# Side-chain swaps in a minibinder against CheX

The starting design is a 66-residue minibinder that lays its second helix against a mostly helical surface of the Helicobacter chemotaxis protein CheX. Every structure and every change in binding described here is computed, not measured.

Target sequence: MNIFRNSFIDVVEKTICITPEESLLALKEGYISSIEILESGIVIYIVTNKDFLRLLSIKLLAEDNPDEETLEDLSKEFTNLITGRAKVLLQEKGRSFTISTPTFYHDKIMENYNNGVHFHIDDAHCSIFMRGA

Starting binder: SKEEIIARLQKQVAEAKAIIAFVEENKYYPGESEEPLDEEGVKVLLKEIRTELMHLIIQLIEVILN

A model of the two together, with the target as the first chain:
Amino acid sequence: MNIFRNSFIDVVEKTICITPEESLLALKEGYISSIEILESGIVIYIVTNKDFLRLLSIKLLAEDNPDEETLEDLSKEFTNLITGRAKVLLQEKGRSFTISTPTFYHDKIMENYNNGVHFHIDDAHCSIFMRGA
Amino acid sequence: SKEEIIARLQKQVAEAKAIIAFVEENKYYPGESEEPLDEEGVKVLLKEIRTELMHLIIQLIEVILN
Repeated sequence: MNIFRNSFIDVVEKTICITPEESLLALKEGYISSIEILESGIVIYIVTNKDFLRLLSIKLLAEDNPDEETLEDLSKEFTNLITGRAKVLLQEKGRSFTISTPTFYHDKIMENYNNGVHFHIDDAHCSIFMRGA
Repeated sequence: SKEEIIARLQKQVAEAKAIIAFVEENKYYPGESEEPLDEEGVKVLLKEIRTELMHLIIQLIEVILN
């Protein structure tokens, strides 16, 4: 989980230019994308609310009113950025893993996860969950 | 080189952002027909440009971070 925490901070500081605050409150529903670690079958879920994706849209796309298709694309691409950075951080420690392409979920609520880490920037929230094989 | 890739992507990102601003102001794509599009045509055009911008920015961030 520490590599995903560190990856999240790196990516958010580079995209949004703000250091996120860690939260005790889990975001269990919203815009949910996942990436599978192929060697273990572990799945990484990243849950964002609309305010979080709006920050990405403003900072990256100069769009303050993104449509739903854009929000879904941002959820998937953000998940790619987080897991890709985590892969590089783990490679620097002499380990590796292979990641899938992202999957976006409609009408999902997060349950049955091994552990999670949660972040916010004001009302913008993001949670990262790990689910075992 | 990594520096050359970053410079190329930064230029492409800046160009895409400039095109967005131009279309928002003028209602047509620069260097093509200057007949203004209606509101829906502008929305579709901006969506296409922003989709390309997203791909460029994701590539840029990946190169910078990794």

At one end of the interface, binder K47 forms salt bridges with target D67 and E69, while binder R50 hydrogen-bonds to the backbone of target L61. In the middle, binder L53, M54, I57, I58 and I61 cover a patch built around target L60, L61, L74 and L81. At the other end, binder I64 and L65 rest against target K14, and the binder's terminal N66 meets target V88.

Each round makes one or two swaps in the best design so far, called the reference.

## K27G

Swapping binder K27 for glycine leaves computed binding about level. Neither residue makes a lasting contact with the target from this loop position, which probably explains the indifference. The starting design remains the reference.

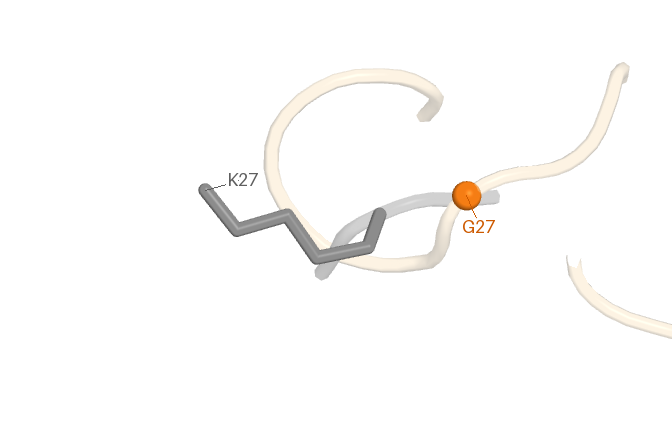
Close-up of K27G, with the old side chain in gray and the new in orange; target residues, blue in these views, are too distant to appear here. These views use one predicted model apiece and draw its polar contacts as dashes; the discussion ignores those that don't recur across predictions.

## E62D

With E62D, computed binding is essentially unchanged. Binder E62 leans on target L81, whereas aspartate, with the same charge but one carbon fewer, only grazes it. That contact seems to contribute little, and E62 stays.

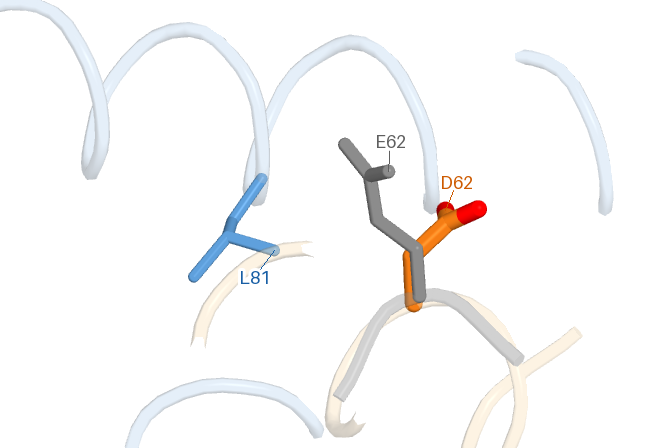
E62D beside target L81.

## I57G and L65K

Together, I57G and L65K send computed binding far down. In the reference, binder I57 sits against target L60, and binder L65 against target D10, V11 and K14. The variant cannot be placed reliably, so its contacts are unknown. Glycine may loosen the helix, and lysine brings positive charge near target K14 and R85, but the two effects cannot be separated. Both swaps are dropped.

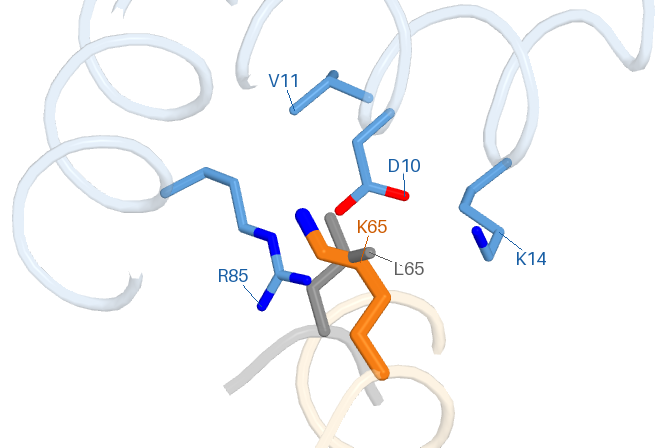
L65K with target D10, V11, K14 and R85.

## K47E

Computed binding falls steeply with K47E. The binder's lysine pairs with the acidic target residues D67 and E69. Glutamate reverses the charge, probably turning attraction into repulsion, although no dependable model of the complex emerges to show this. The reference keeps K47.

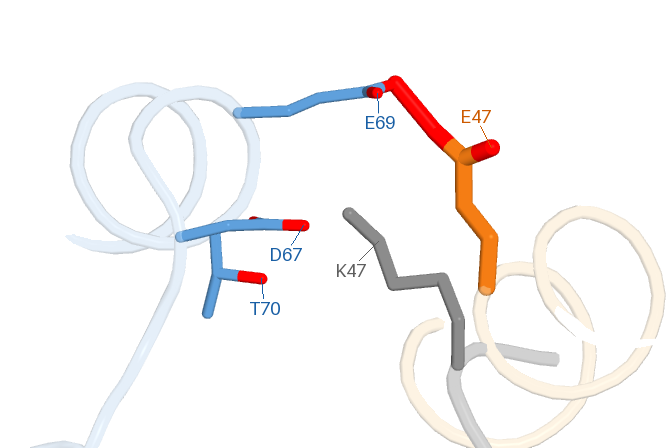
K47E near target D67, E69 and T70.

## L65Q

L65Q lowers computed binding and is set aside. Binder L65 fits against target D10, V11 and K14, and its backbone hydrogen-bonds to target R85. With glutamine, the binder's placement is uncertain. A polar amide is plausibly a poorer partner for valine and the carbon stem of lysine.

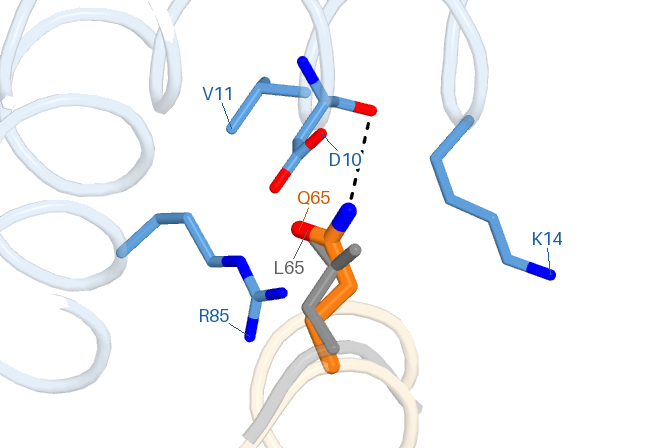
L65Q among target D10, V11, K14 and R85.

## I64E and N66S

The pair I64E and N66S raises computed binding. Binder E64 keeps the isoleucine's contact with target K14 and adds a salt bridge to it. Binder S66 only brushes target V88, where asparagine makes fuller contact. Elsewhere, binder L65 settles against target R85, and binder K47 loses its packing against target E69.

The new charge pair is an appealing explanation, but the swaps arrive together and neither can claim the gain alone. Both enter the new reference.

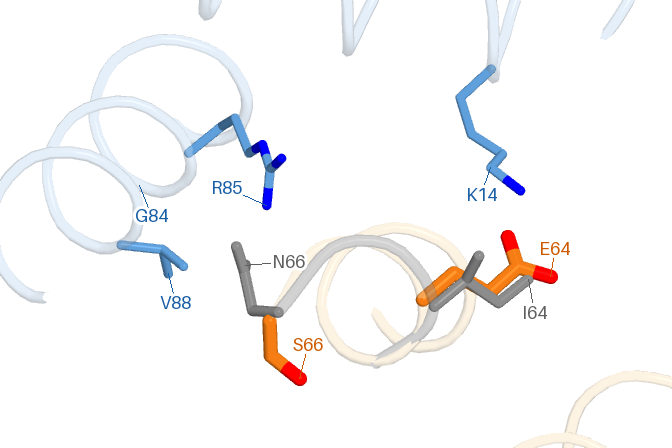
I64E and N66S with target K14, G84, R85 and V88.

## I58V and I61M

A large drop in computed binding follows I58V and I61M. Binder I58 lies against target E77 and L81, and binder I61 against target K14, T15 and L81. The variant yields no trustworthy arrangement. Both replacements are hydrophobic, so shape may matter here: valine is shorter, and methionine is unbranched and more flexible. Either could be responsible, and both isoleucines remain.

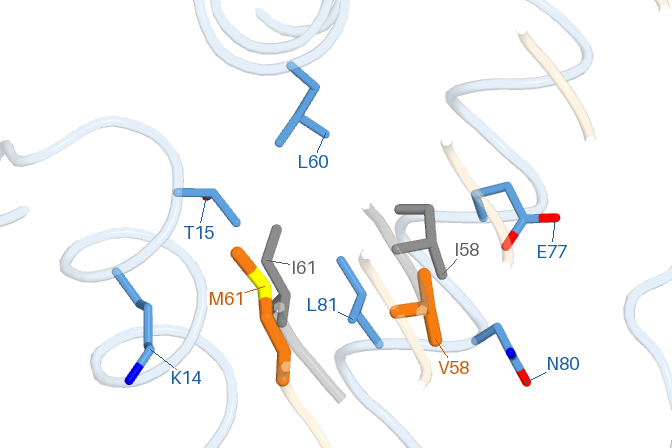
I58V and I61M facing target K14, T15, L60, E77, N80 and L81.

## A16L

Computed binding goes up with A16L, which joins the reference. This position is in the binder's first helix, and neither alanine nor leucine consistently touches the target, so the contacts do not explain the gain. Leucine might steady the binder's own fold, but that is conjecture.

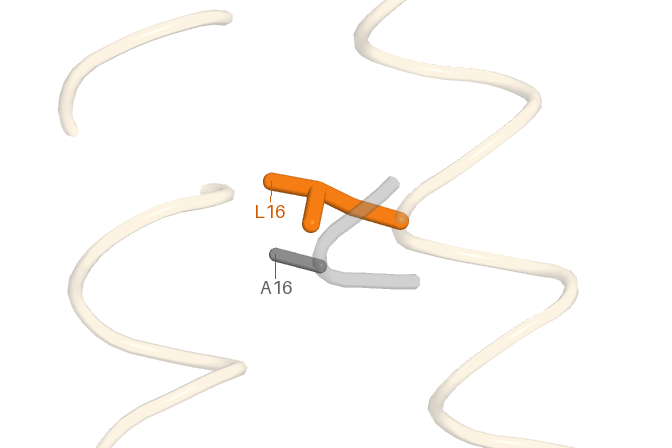
A16L, with no target residue near enough to draw.

## R50I and M54L

Combining R50I with M54L cuts computed binding sharply. By now, binder R50 hydrogen-bonds to the backbone of target L61 and A62 and forms a salt bridge with target E63. Binder M54 contacts target L60, L61 and E77. How the variant sits is unresolved. Isoleucine cannot supply arginine's polar interactions, and branched leucine may fit poorly in methionine's place, though the blame cannot be divided. Neither swap is kept.

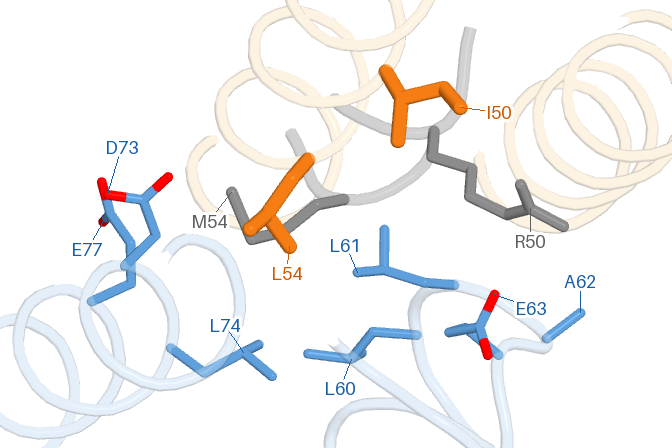
R50I and M54L with target L60, L61, A62, E63, D73, L74 and E77.

## I57A

Trimming the side chain with I57A moves computed binding up. Binder A57 still touches target L60. Around it, binder K17 gains a hydrogen bond to the backbone of target K59, while binder K47 recovers its salt bridge with target D67 and hydrogen-bonds to target T70. In exchange, binder M54 loses its contacts with target L60, and binder R50 stops packing against target L61.

The smaller residue may let the binder settle differently. Unlike the glycine tried earlier alongside L65K, alanine favors a helix and retains a methyl group. A57 is carried forward.

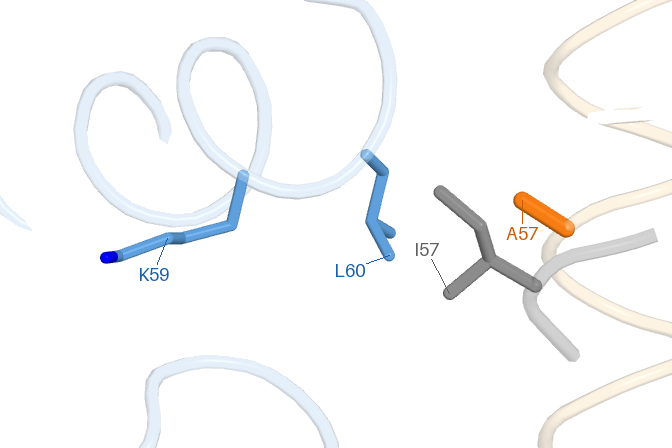
I57A next to target K59 and L60.

## R50K and E62I

Computed binding goes down when R50K and E62I are made together. Binder K50 preserves the salt bridge with target E63 but lacks arginine's hydrogen bonds to the backbone of target L61 and A62. Binder I62 meets target L81 as glutamate does. The missing hydrogen bonds are a plausible cause, although E62I cannot be ruled out. The reference stands.

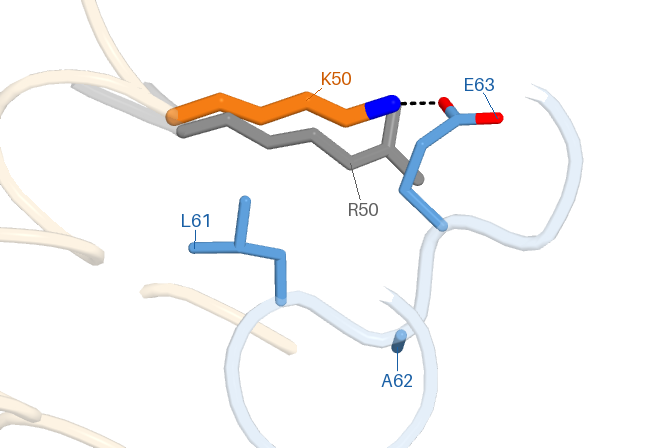
R50K with target L61, A62 and E63.

## E64G

E64G reduces computed binding. In the current reference, binder E64 lies along target K14, though the earlier salt bridge is not evident. Glycine hardly reaches that lysine and also tends to destabilize helices, so lost packing and a frayed helix end may both contribute. E64 is retained.

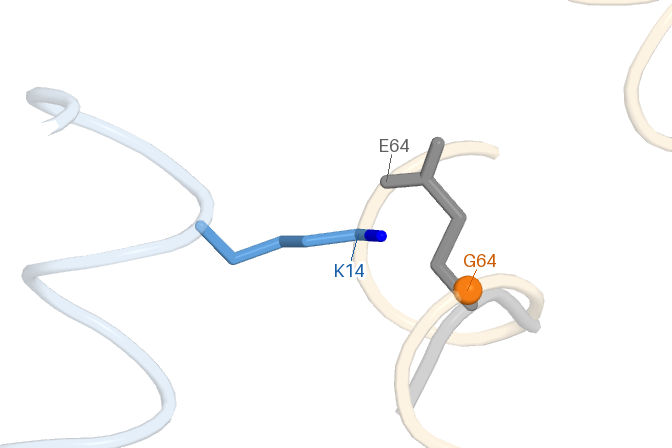
E64G beside target K14.

## S66Y

Enlarging the binder's last residue with S66Y brings computed binding down. Serine only skims target V88, whereas tyrosine covers target G84, R85 and V88 and hydrogen-bonds to the backbone of target N80 and L81. However, binder I61 loses its packing against target K14, as does binder E62 against target L81. The ring may win its contacts at the expense of the helix's fit, and S66 stays.

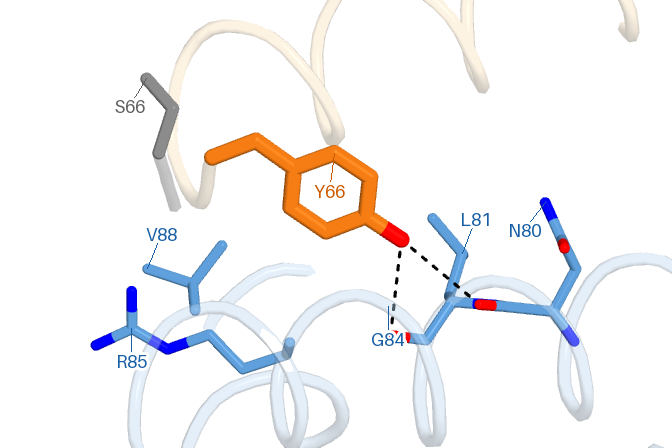
S66Y with target N80, L81, G84, R85 and V88.

## Q12E

Computed binding holds about steady with Q12E. Neither glutamine nor glutamate has a persistent target partner at this position in the binder's first helix, so the added charge appears to matter little. The swap is not adopted.

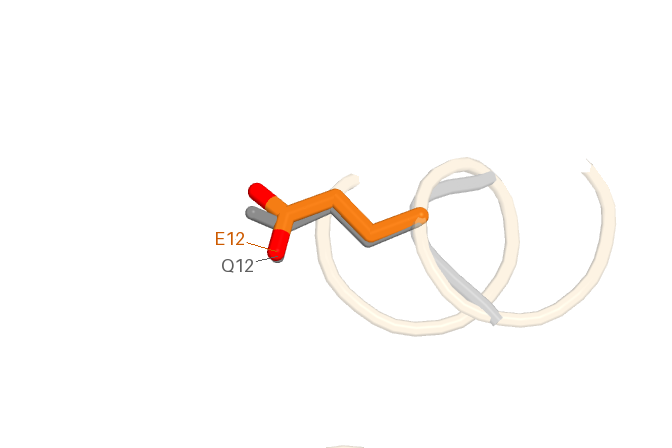
Q12E, with no target residue within drawing range.

## K47N and S66W

With K47N and S66W, computed binding plunges. Binder K47 links to target D67, E69 and T70, while binder S66 has only a glancing contact with target V88. No reliable placement is found for the variant. Asparagine lacks lysine's charge and reach, and tryptophan adds bulk where tyrosine has already fared poorly. Either or both may do the damage, and both are discarded.

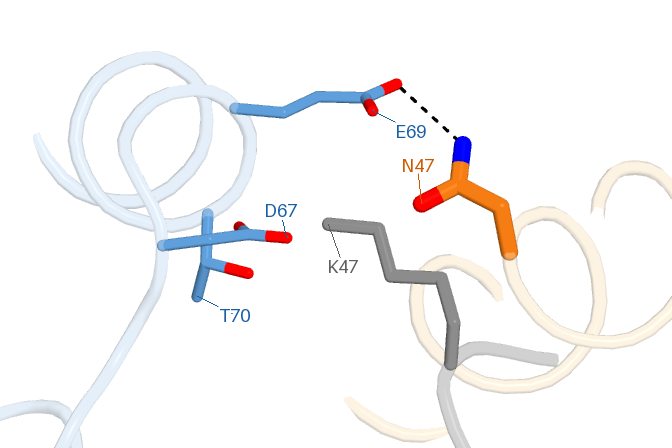
K47N near target D67, E69 and T70.

## L53Q

The single swap L53Q drives computed binding far down. Binder Q53 still touches target L61, but the surrounding contacts shift. Binder K47 gives up target D67 and T70 and pairs with target D73. Binder K17 trades its hydrogen bond to target K59 for contact with target A62, and binder E24 comes close to the like-charged target E63. A polar group against the target's leucine seems to disturb the seating of both helices, and L53 is kept.

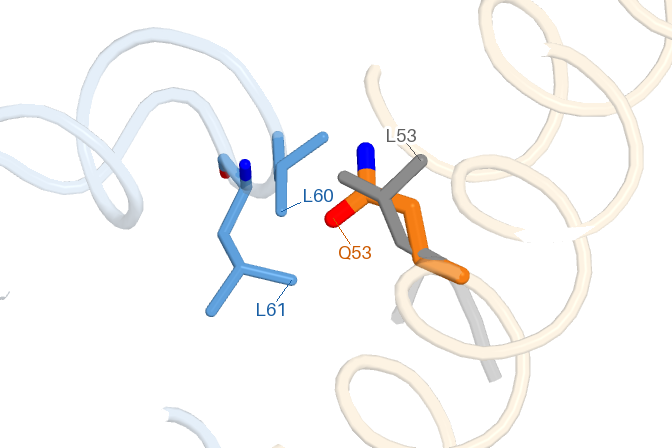
L53Q against target L60 and L61.

## R50K and A57I

Computed binding drops heavily with R50K and A57I. Binder K50 touches target L61 and pairs with target E63, but again lacks the backbone hydrogen bonds. Binder I57 rests on target L60, and binder M54 returns to that leucine while leaving target D73. The hydrogen bonds from binder K17 to target K59 and from binder K47 to target T70 disappear.

This looks like a partial undoing of the I57A rearrangement, compounded by losing arginine, though each swap's share is unknown. The reference is unchanged.

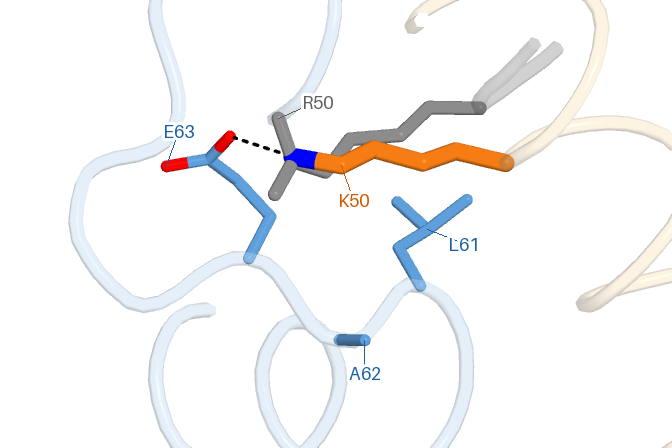
R50K alongside target L61, A62 and E63.

## L65M

L65M makes no clear difference to computed binding. Binder M65 keeps leucine's contacts with target V11, K14 and R85 and also reaches target D10. Binder E64 regains its salt bridge with target K14, while binder I61 and E62 lose their packing against target K14 and L81, respectively. These changes may offset one another. Set beside L65Q, the result suggests that hydrophobic character matters more than exact shape here. L65 remains.

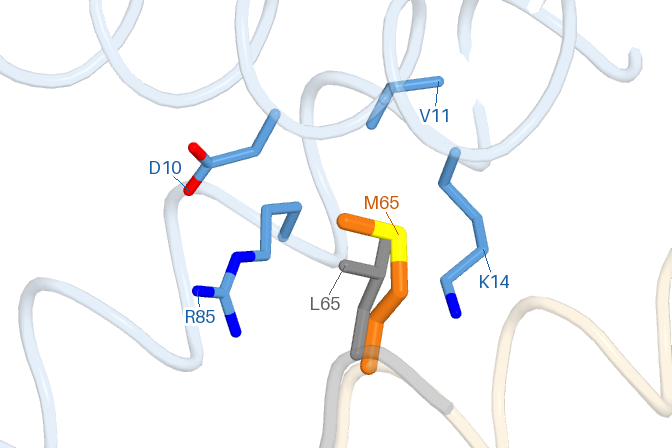
L65M with target D10, V11, K14 and R85.

## The final design: A16L, I57A, I64E and N66S

The best design is the reference established by I57A. Its computed binding is far above that of the start, and its interface is predicted with confidence.

Final binder: SKEEIIARLQKQVAELKAIIAFVEENKYYPGESEEPLDEEGVKVLLKEIRTELMHLAIQLIEVELS

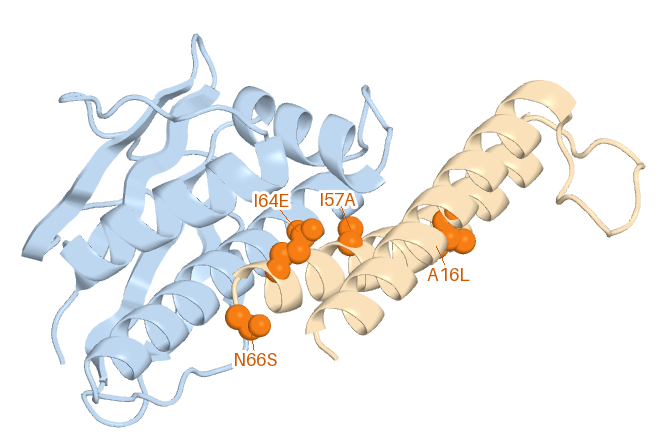
The whole final complex, with the target in pale blue, the binder in pale orange and the side chains that differ from the start as orange spheres.

## What CheX wants from a binder

The predictions favor a helix with a hydrophobic middle and complementary charges at its ends. Facing the target's acidic loop region, they favor lysine at binder position 47, reaching target D67, E69 and T70. They also appear to favor arginine at binder position 50, which engages both target E63 and the nearby backbone, although it is only ever replaced in paired swaps.

In the middle, the preferred arrangement places binder L53 and M54 against target L61, a small alanine at binder position 57 against target L60, and binder I58 and I61 around target L81. Near target K14, the predictions favor glutamate at binder position 64 and leucine or methionine at 65, followed by a small residue such as serine. In the binder's first helix, K17 reaches the backbone of target K59, and leucine at 16 helps without a lasting contact. Binder positions 12, 27 and 62 tolerate the single swaps tried.

The changes to avoid in the binder, judging by computed binding, are charge reversal at 47, glutamine at 53 or 65, glycine at 64, a bulky aromatic at 66, and I58V combined with I61M. Across these predictions, the fit of the whole helix seems to count for more than the extra contacts of any one side chain.